# Fitting a nanobody to a coral Pim-2-like kinase

The target is a Pim-2-like serine/threonine kinase from stony corals (Scleractinia), possibly just one domain of it.

Target sequence: MTPFPGAKIYSAPEALTGNQTVKVDVYSFGVLLCEICIGKLPDPERRTQQVFMVTNRVIRALIRGCLHPDPTARPSMADIIRELEKGV

Starting nanobody: QVQLQESGGGLVQAGGSLRLSCAASGYTVSTNSMGWYRQAPGKEREFVAAINWRGNTLYADSVKGRFTISRDNAKNTVYLQMNSLKPEDTAVYYCAAITRGGTFSLYWGQGTQVTVSS

In silico complex, binder last:
Amino acid sequence: MTPFPGAKIYSAPEALTGNQTVKVDVYSFGVLLCEICIGKLPDPERRTQQVFMVTNRVIRALIRGCLHPDPTARPSMADIIRELEKGV
Amino acid sequence: QVQLQESGGGLVQAGGSLRLSCAASGYTVSTNSMGWYRQAPGKEREFVAAINWRGNTLYADSVKGRFTISRDNAKNTVYLQMNSLKPEDTAVYYCAAITRGGTFSLYWGQGTQVTVSS
Repeated sequence: MTPFPGAKIYSAPEALTGNQTVKVDVYSFGVLLCEICIGKLPDPERRTQQVFMVTNRVIRALIRGCLHPDPTARPSMADIIRELEKGV
Repeated sequence: QVQLQESGGGLVQAGGSLRLSCAASGYTVSTNSMGWYRQAPGKEREFVAAINWRGNTLYADSVKGRFTISRDNAKNTVYLQMNSLKPEDTAVYYCAAITRGGTFSLYWGQGTQVTVSS
């Protein structure tokens, strides 16, 4: 087991194939946003359940976008920042 | 209210190191998440690193192995240690705070310039 358990639990699924883009970072940020909202350690086997615990509909939708299986469908970091700056 | 003040930026040659600091007031670093972002001229602001209240860290792929985020809870301060700097790391670096709970707000510092010369 690695001594740094947090890195794997934030990783996008495509990060394991070595075909990485900046969209890998967007996925990891989405997992972090979910953790911030619900206060629970991310669990890759319970992603959908944990996202459902996010009660703010706007933030939940943003998180779902970040976690989209297709990296090209994920928002840009700039779009994410703009949404968060609205203070929803 | 929340105030974030960055410091430690400057001019450095490629291969060099800098340590950025972000002092927070009105916001408790030890119970919240903090992050570093950067914006180069003509580019969108991008994520660099984050640390949450458990001490778990997250890094952009472009900085992994070179940058380290850390915090000092007694000083209510977050750091970004930047090693092996490259010209493409040139940017204004912003500290950001994201509140925990039902209300989401993103707070930015004023930014500190980092310039890496070749």

The site is mostly helical: hydrophobic target residues such as F29, L32, I36 and L84 are bordered by acidic E35 and E85. The nanobody meets it with framework residues and all three CDR loops. Numbering runs sequentially along each chain.

All structures and outcomes here are computed predictions, not measurements. Each step makes replacements in the binder, starting from the best design so far, called the parent.

## I98G and T103I

Do I to G at position 98 and T to I at 103 help or hurt? They hurt predicted binding, and the parent stays. In CDR3, I98 rests on target I36, while T103 has no stable partner. The variant has no reliable pose, and neither replacement can be blamed separately.

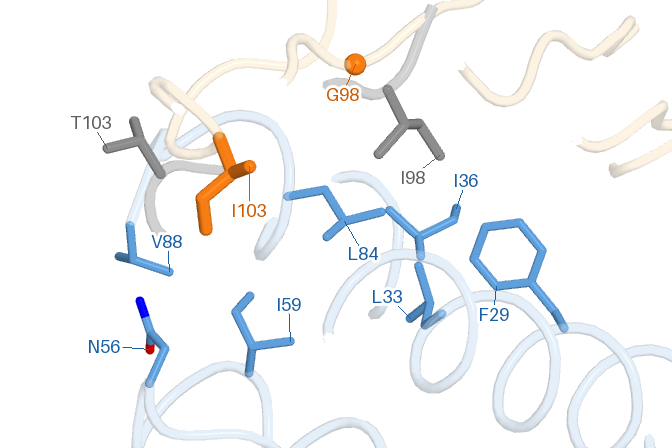
I98G and T103I are overlaid on the parent's pose near target I36 and V88, with old side chains gray, new ones orange and target residues blue. Dashes in these pictures mark polar contacts in a single prediction; some don't hold up in repeat predictions, and the text doesn't count them.

## N56R

How does N to R at position 56 alter the interaction? It is predicted to change little, so the parent stays. This CDR2 asparagine only grazes target Y10, E35 and L41. Arginine settles against L41, while CDR3 gains some contacts and loses others, perhaps an even trade.

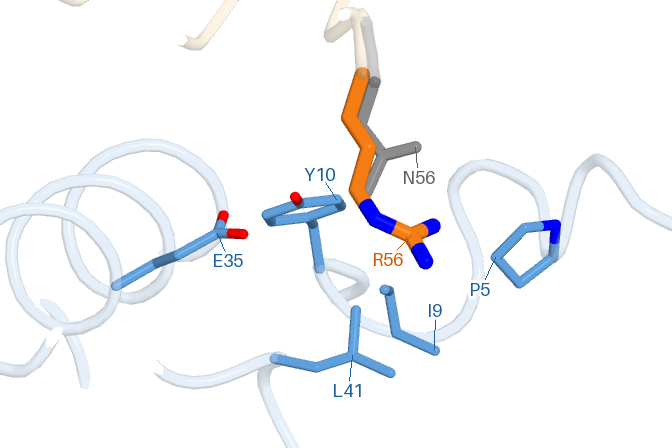
N56R appears beside target Y10, E35 and L41.

## A50L, L58I and S105V

With A to L at position 50, L to I at 58 and S to V at 105, would the binder lose grip? Yes, its predicted grip loosens, and the parent stays. In CDR2, A50 skims target L32 and L58 lies against target Y10, S28 and L32; CDR3's S105 brushes target G87. Added bulk or branching may fit poorly, but no dependable pose emerges to show where.

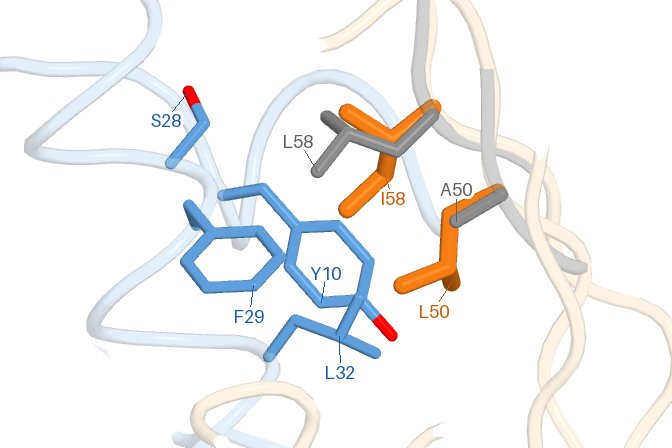
A50L and L58I are overlaid on the parent's pose near target Y10, S28 and L32.

## T57G

Does T to G at position 57 help or hurt? It hurts in the model, so the parent stays. T57 hardly reaches target F4, so its contacts do not explain the variant's uncertain pose. Glycine may make CDR2 too flexible.

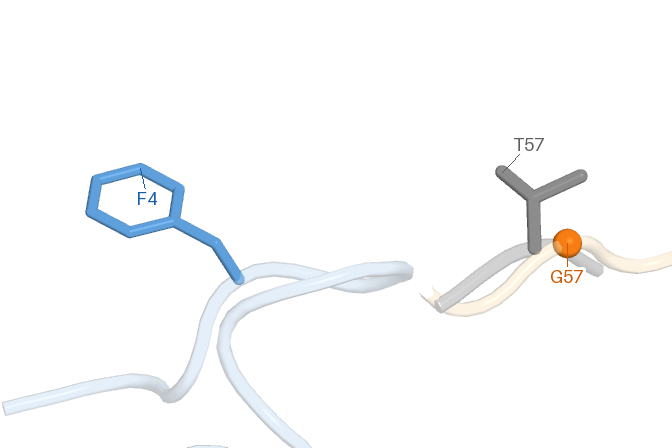
T57G appears with target F4.

## L58F and G102N

How do L to F at position 58 and G to N at 102 alter the interaction? The predicted interaction weakens, with no convincing pose, and the parent stays. Phenylalanine could crowd leucine's place against target Y10, S28 and L32. Asparagine could equally strain CDR3, where glycine grazes target V88.

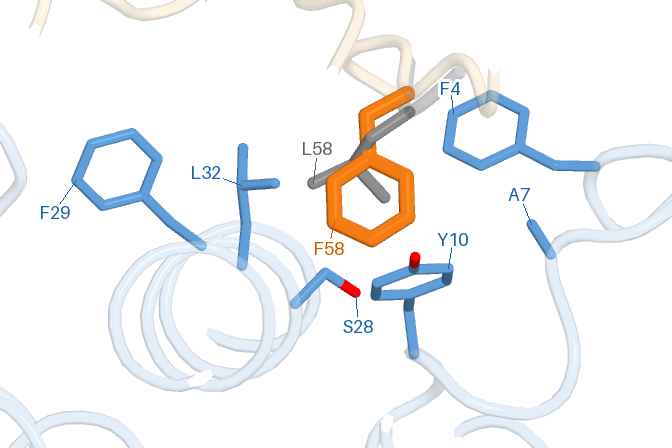
L58F appears among target Y10, S28, F29 and L32.

## R54L and F104L

With R to L at position 54 and F to L at 104, would the binder lose grip? No, its predicted grip tightens, and this becomes the parent. In CDR2, position 54 gives up a salt bridge to target E35, a hydrogen bond to target G39's backbone and contact with target K40, touching target L41 instead. In CDR3, L104 keeps phenylalanine's contacts with target L33, C37, I59 and L84 but loses I36. Beside it, G102's backbone now bonds to target N56, and T103 meets target V88. This step alone cannot divide the credit.

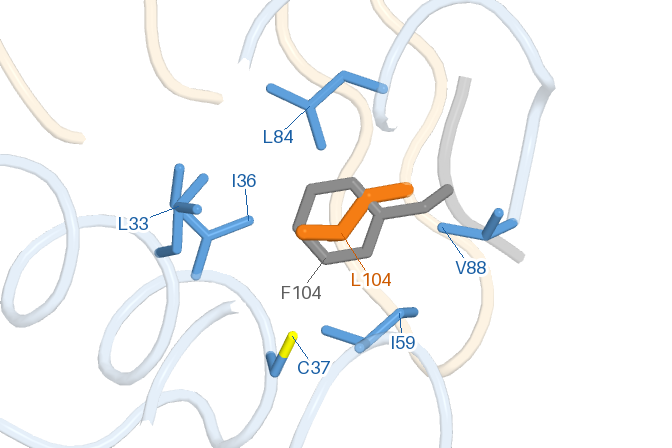
F104L appears among target L33, I36, C37, I59 and L84.

## S33M, W53H and L106M

Do S to M at position 33, W to H at 53 and L to M at 106 help or hurt? Neither, by prediction, so the parent stays. In CDR1, methionine extends serine's contact with target I36 to F29 and L32. Position 53 swaps target G39 for I36, and 106 remains on target L84. Binder N52 loses a hydrogen bond and binder N56 gains one, so the changes may cancel.

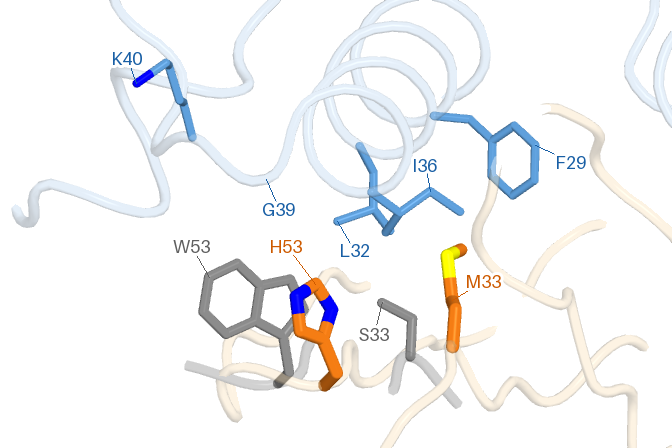
S33M and W53H appear with target F29, L32, I36 and G39.

## I98V

How does I to V at position 98 alter the interaction? The predicted interaction falls sharply, with no trustworthy pose, and the parent stays. Valine is just one carbon shorter than the isoleucine touching target I36. Other variants lose that contact at no net cost, so isoleucine may also support CDR3's shape.

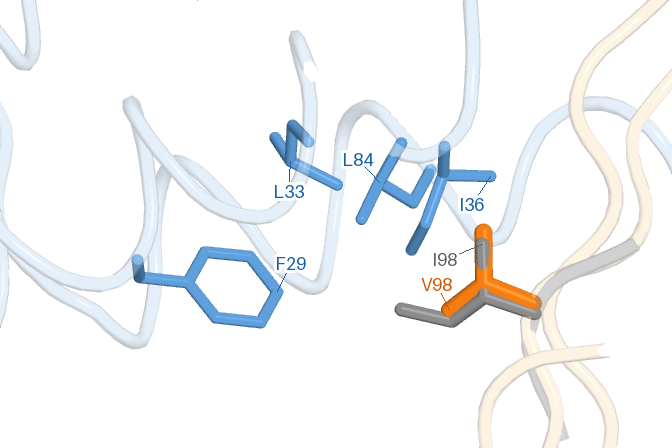
I98V appears near target F29, L33, I36 and L84.

## S105P

With S to P at position 105, would the binder lose grip? Yes, its predicted grip loosens greatly, and the parent stays. Serine only skims target L84 and G87, yet the variant finds no settled pose. Proline restricts the backbone and may displace the neighboring binder residues L104 and L106.

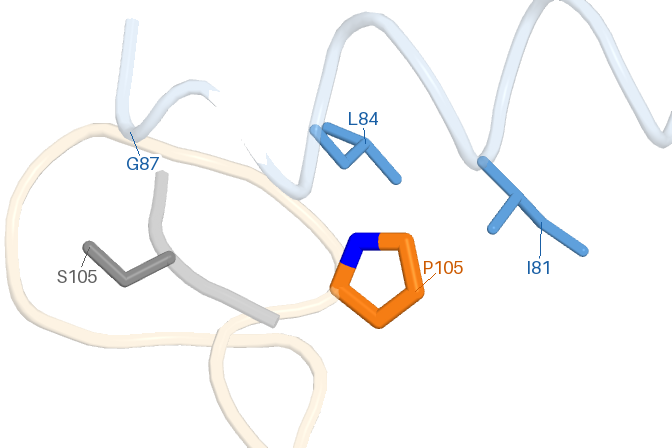
S105P is overlaid on the parent's pose near target L84 and G87.

## L58W

Does L to W at position 58 help or hurt? It hurts predicted binding badly, so the parent stays. No reliable pose remains. Tryptophan's double ring is probably too large for leucine's space against target Y10, S28 and L32.

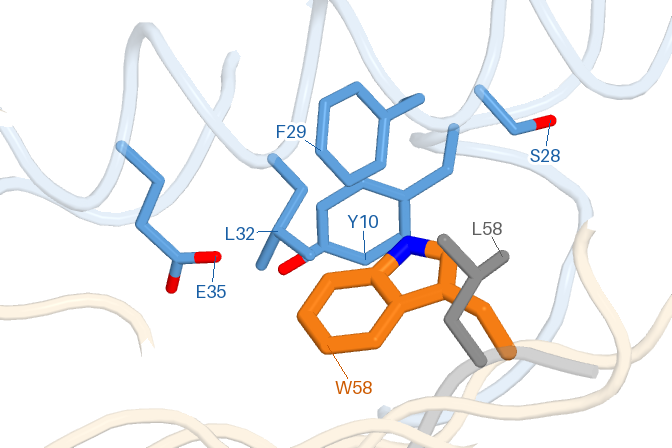
L58W appears among target Y10, S28, L32 and E35.

## L54R

How does L to R at position 54 alter the interaction? The predicted interaction strengthens, giving a new parent. Arginine keeps leucine's contact with target L41 and restores the bonds to E35 and G39, its positive tip suiting the acid. Binder W53 also regains target I36. Only F104L now separates this design from the start, so that replacement accounts for the earlier gain.

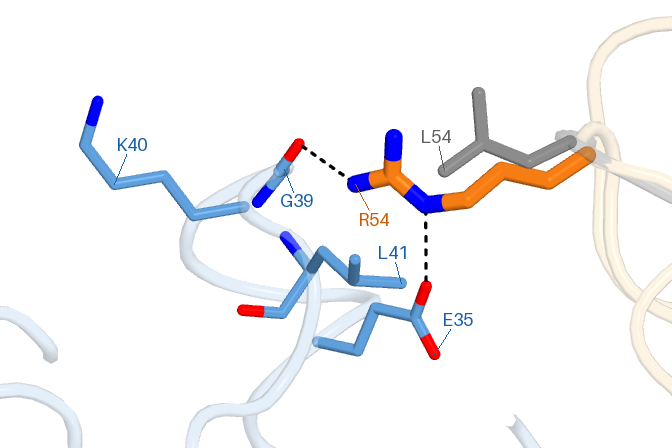
L54R appears with target E35, G39, K40 and L41.

## R100Y

With R to Y at position 100, would the binder lose grip? No, its predicted grip tightens, and Y100 joins the parent. This CDR3 arginine leans on target I36 without a salt bridge. Tyrosine reaches target C37 and I59 instead, and its uncharged ring probably suits that nonpolar patch better.

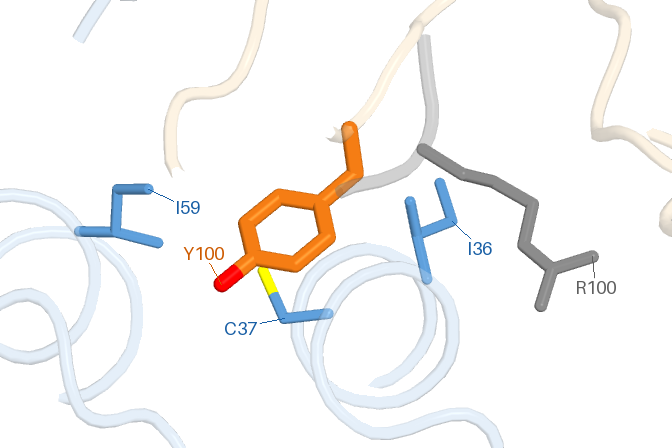
R100Y appears beside target I36, C37 and I59.

## S33E

Does S to E at position 33 help or hurt? It is predicted to hurt severely, and the parent stays. Serine sits against target I36, whereas the glutamate variant has no dependable pose. Since long, uncharged methionine was tolerated alongside other replacements, charge against a hydrophobic surface is the likelier problem.

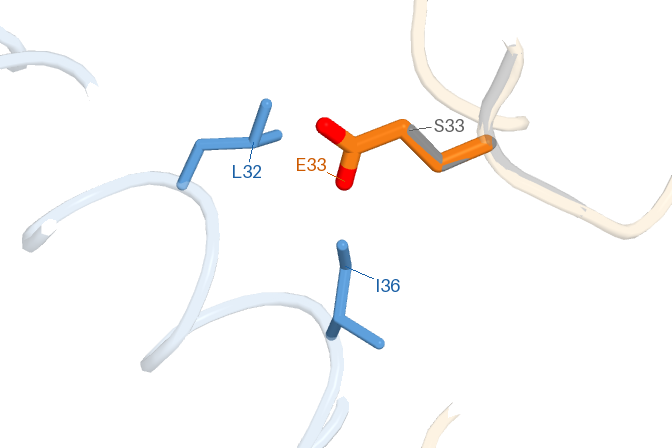
S33E is overlaid on the parent's pose near target L32 and I36.

## L58A

How does L to A at position 58 alter the interaction? The predicted interaction is greatly diminished, the pose becomes uncertain, and the parent stays. Alanine probably leaves a gap against target Y10, S28 and L32. Together with the tryptophan result, this suggests a narrow size preference.

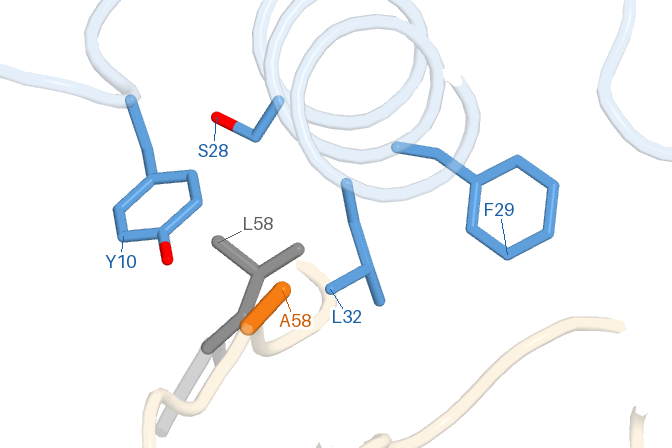
L58A appears among target Y10, S28, F29 and L32.

## S105H

With S to H at position 105, would the binder lose grip? No, its predicted grip is about the same, so the parent stays. Histidine rests on target G87, which serine only brushes. Binder L106 gains a backbone hydrogen bond to target L84, while framework R45 loses target I81. There is apparently room here, so proline's problem is more likely its backbone.

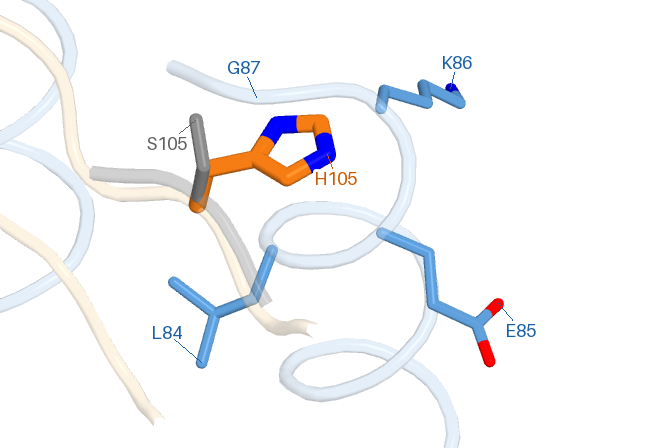
S105H appears beside target L84, E85 and G87.

## S33T, N52T and N56E

Do S to T at position 33, N to T at 52 and N to E at 56 help or hurt? They help predicted binding, and all three are kept. T33 adds target L32 to its I36 contact. T52 gives up asparagine's hydrogen bonds to target Y10 and E35. E56 turns glancing contacts into packing against target F4, Y10 and L41, though its charge lies near that of target E35. Better packing may outweigh these costs, but no replacement can be credited alone.

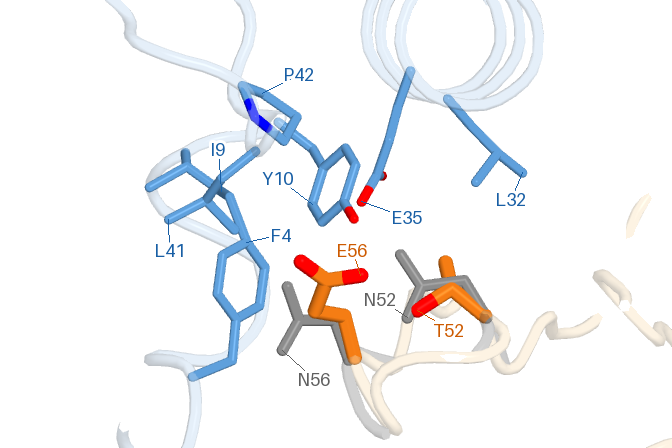
N52T and N56E appear with target F4, Y10, E35 and L41.

## What this target wants

The best design carries S33T, N52T, N56E, R100Y and F104L. It has a confidently modelled interface and is predicted to bind far better than the start.

Final sequence: QVQLQESGGGLVQAGGSLRLSCAASGYTVSTNTMGWYRQAPGKEREFVAAITWRGETLYADSVKGRFTISRDNAKNTVYLQMNSLKPEDTAVYYCAAITYGGTLSLYWGQGTQVTVSS

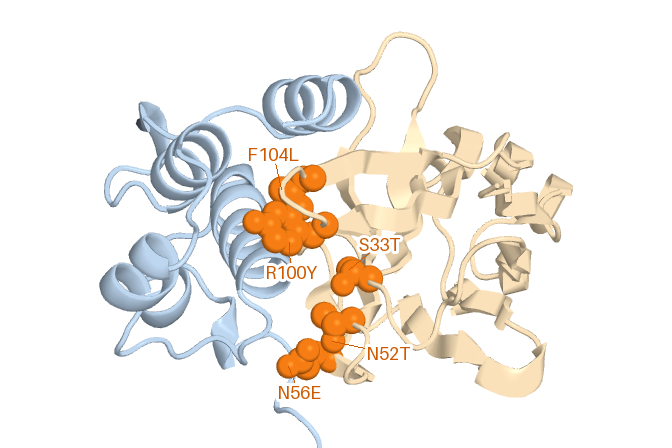
The final complex shows the target in pale blue and the binder in pale orange, with side chains that differ from the start as orange spheres.

The predictions favor closely fitted hydrophobic side chains: leucine at binder position 58 against target Y10, S28 and L32, isoleucine at 98 against I36, leucine at 104 among L33, C37, I59 and L84, and tyrosine at 100 beside C37. At the polar edge, they favor arginine at 54, paired with target E35. Threonines at 33 and 52 and glutamate at 56 are supported only as a set.

The binder's framework completes the modelled interface, though it is never varied here. Its Y37 and F47 cover target F29, its W108 meets target I81 and E85, and its E44 pairs with target R82.

The predictions disfavor much larger or smaller residues at binder position 58, a shorter one at 98, negative charge at 33, glycine at 57 and proline at 105. The last two show that a residue can matter even when it makes little contact with the target.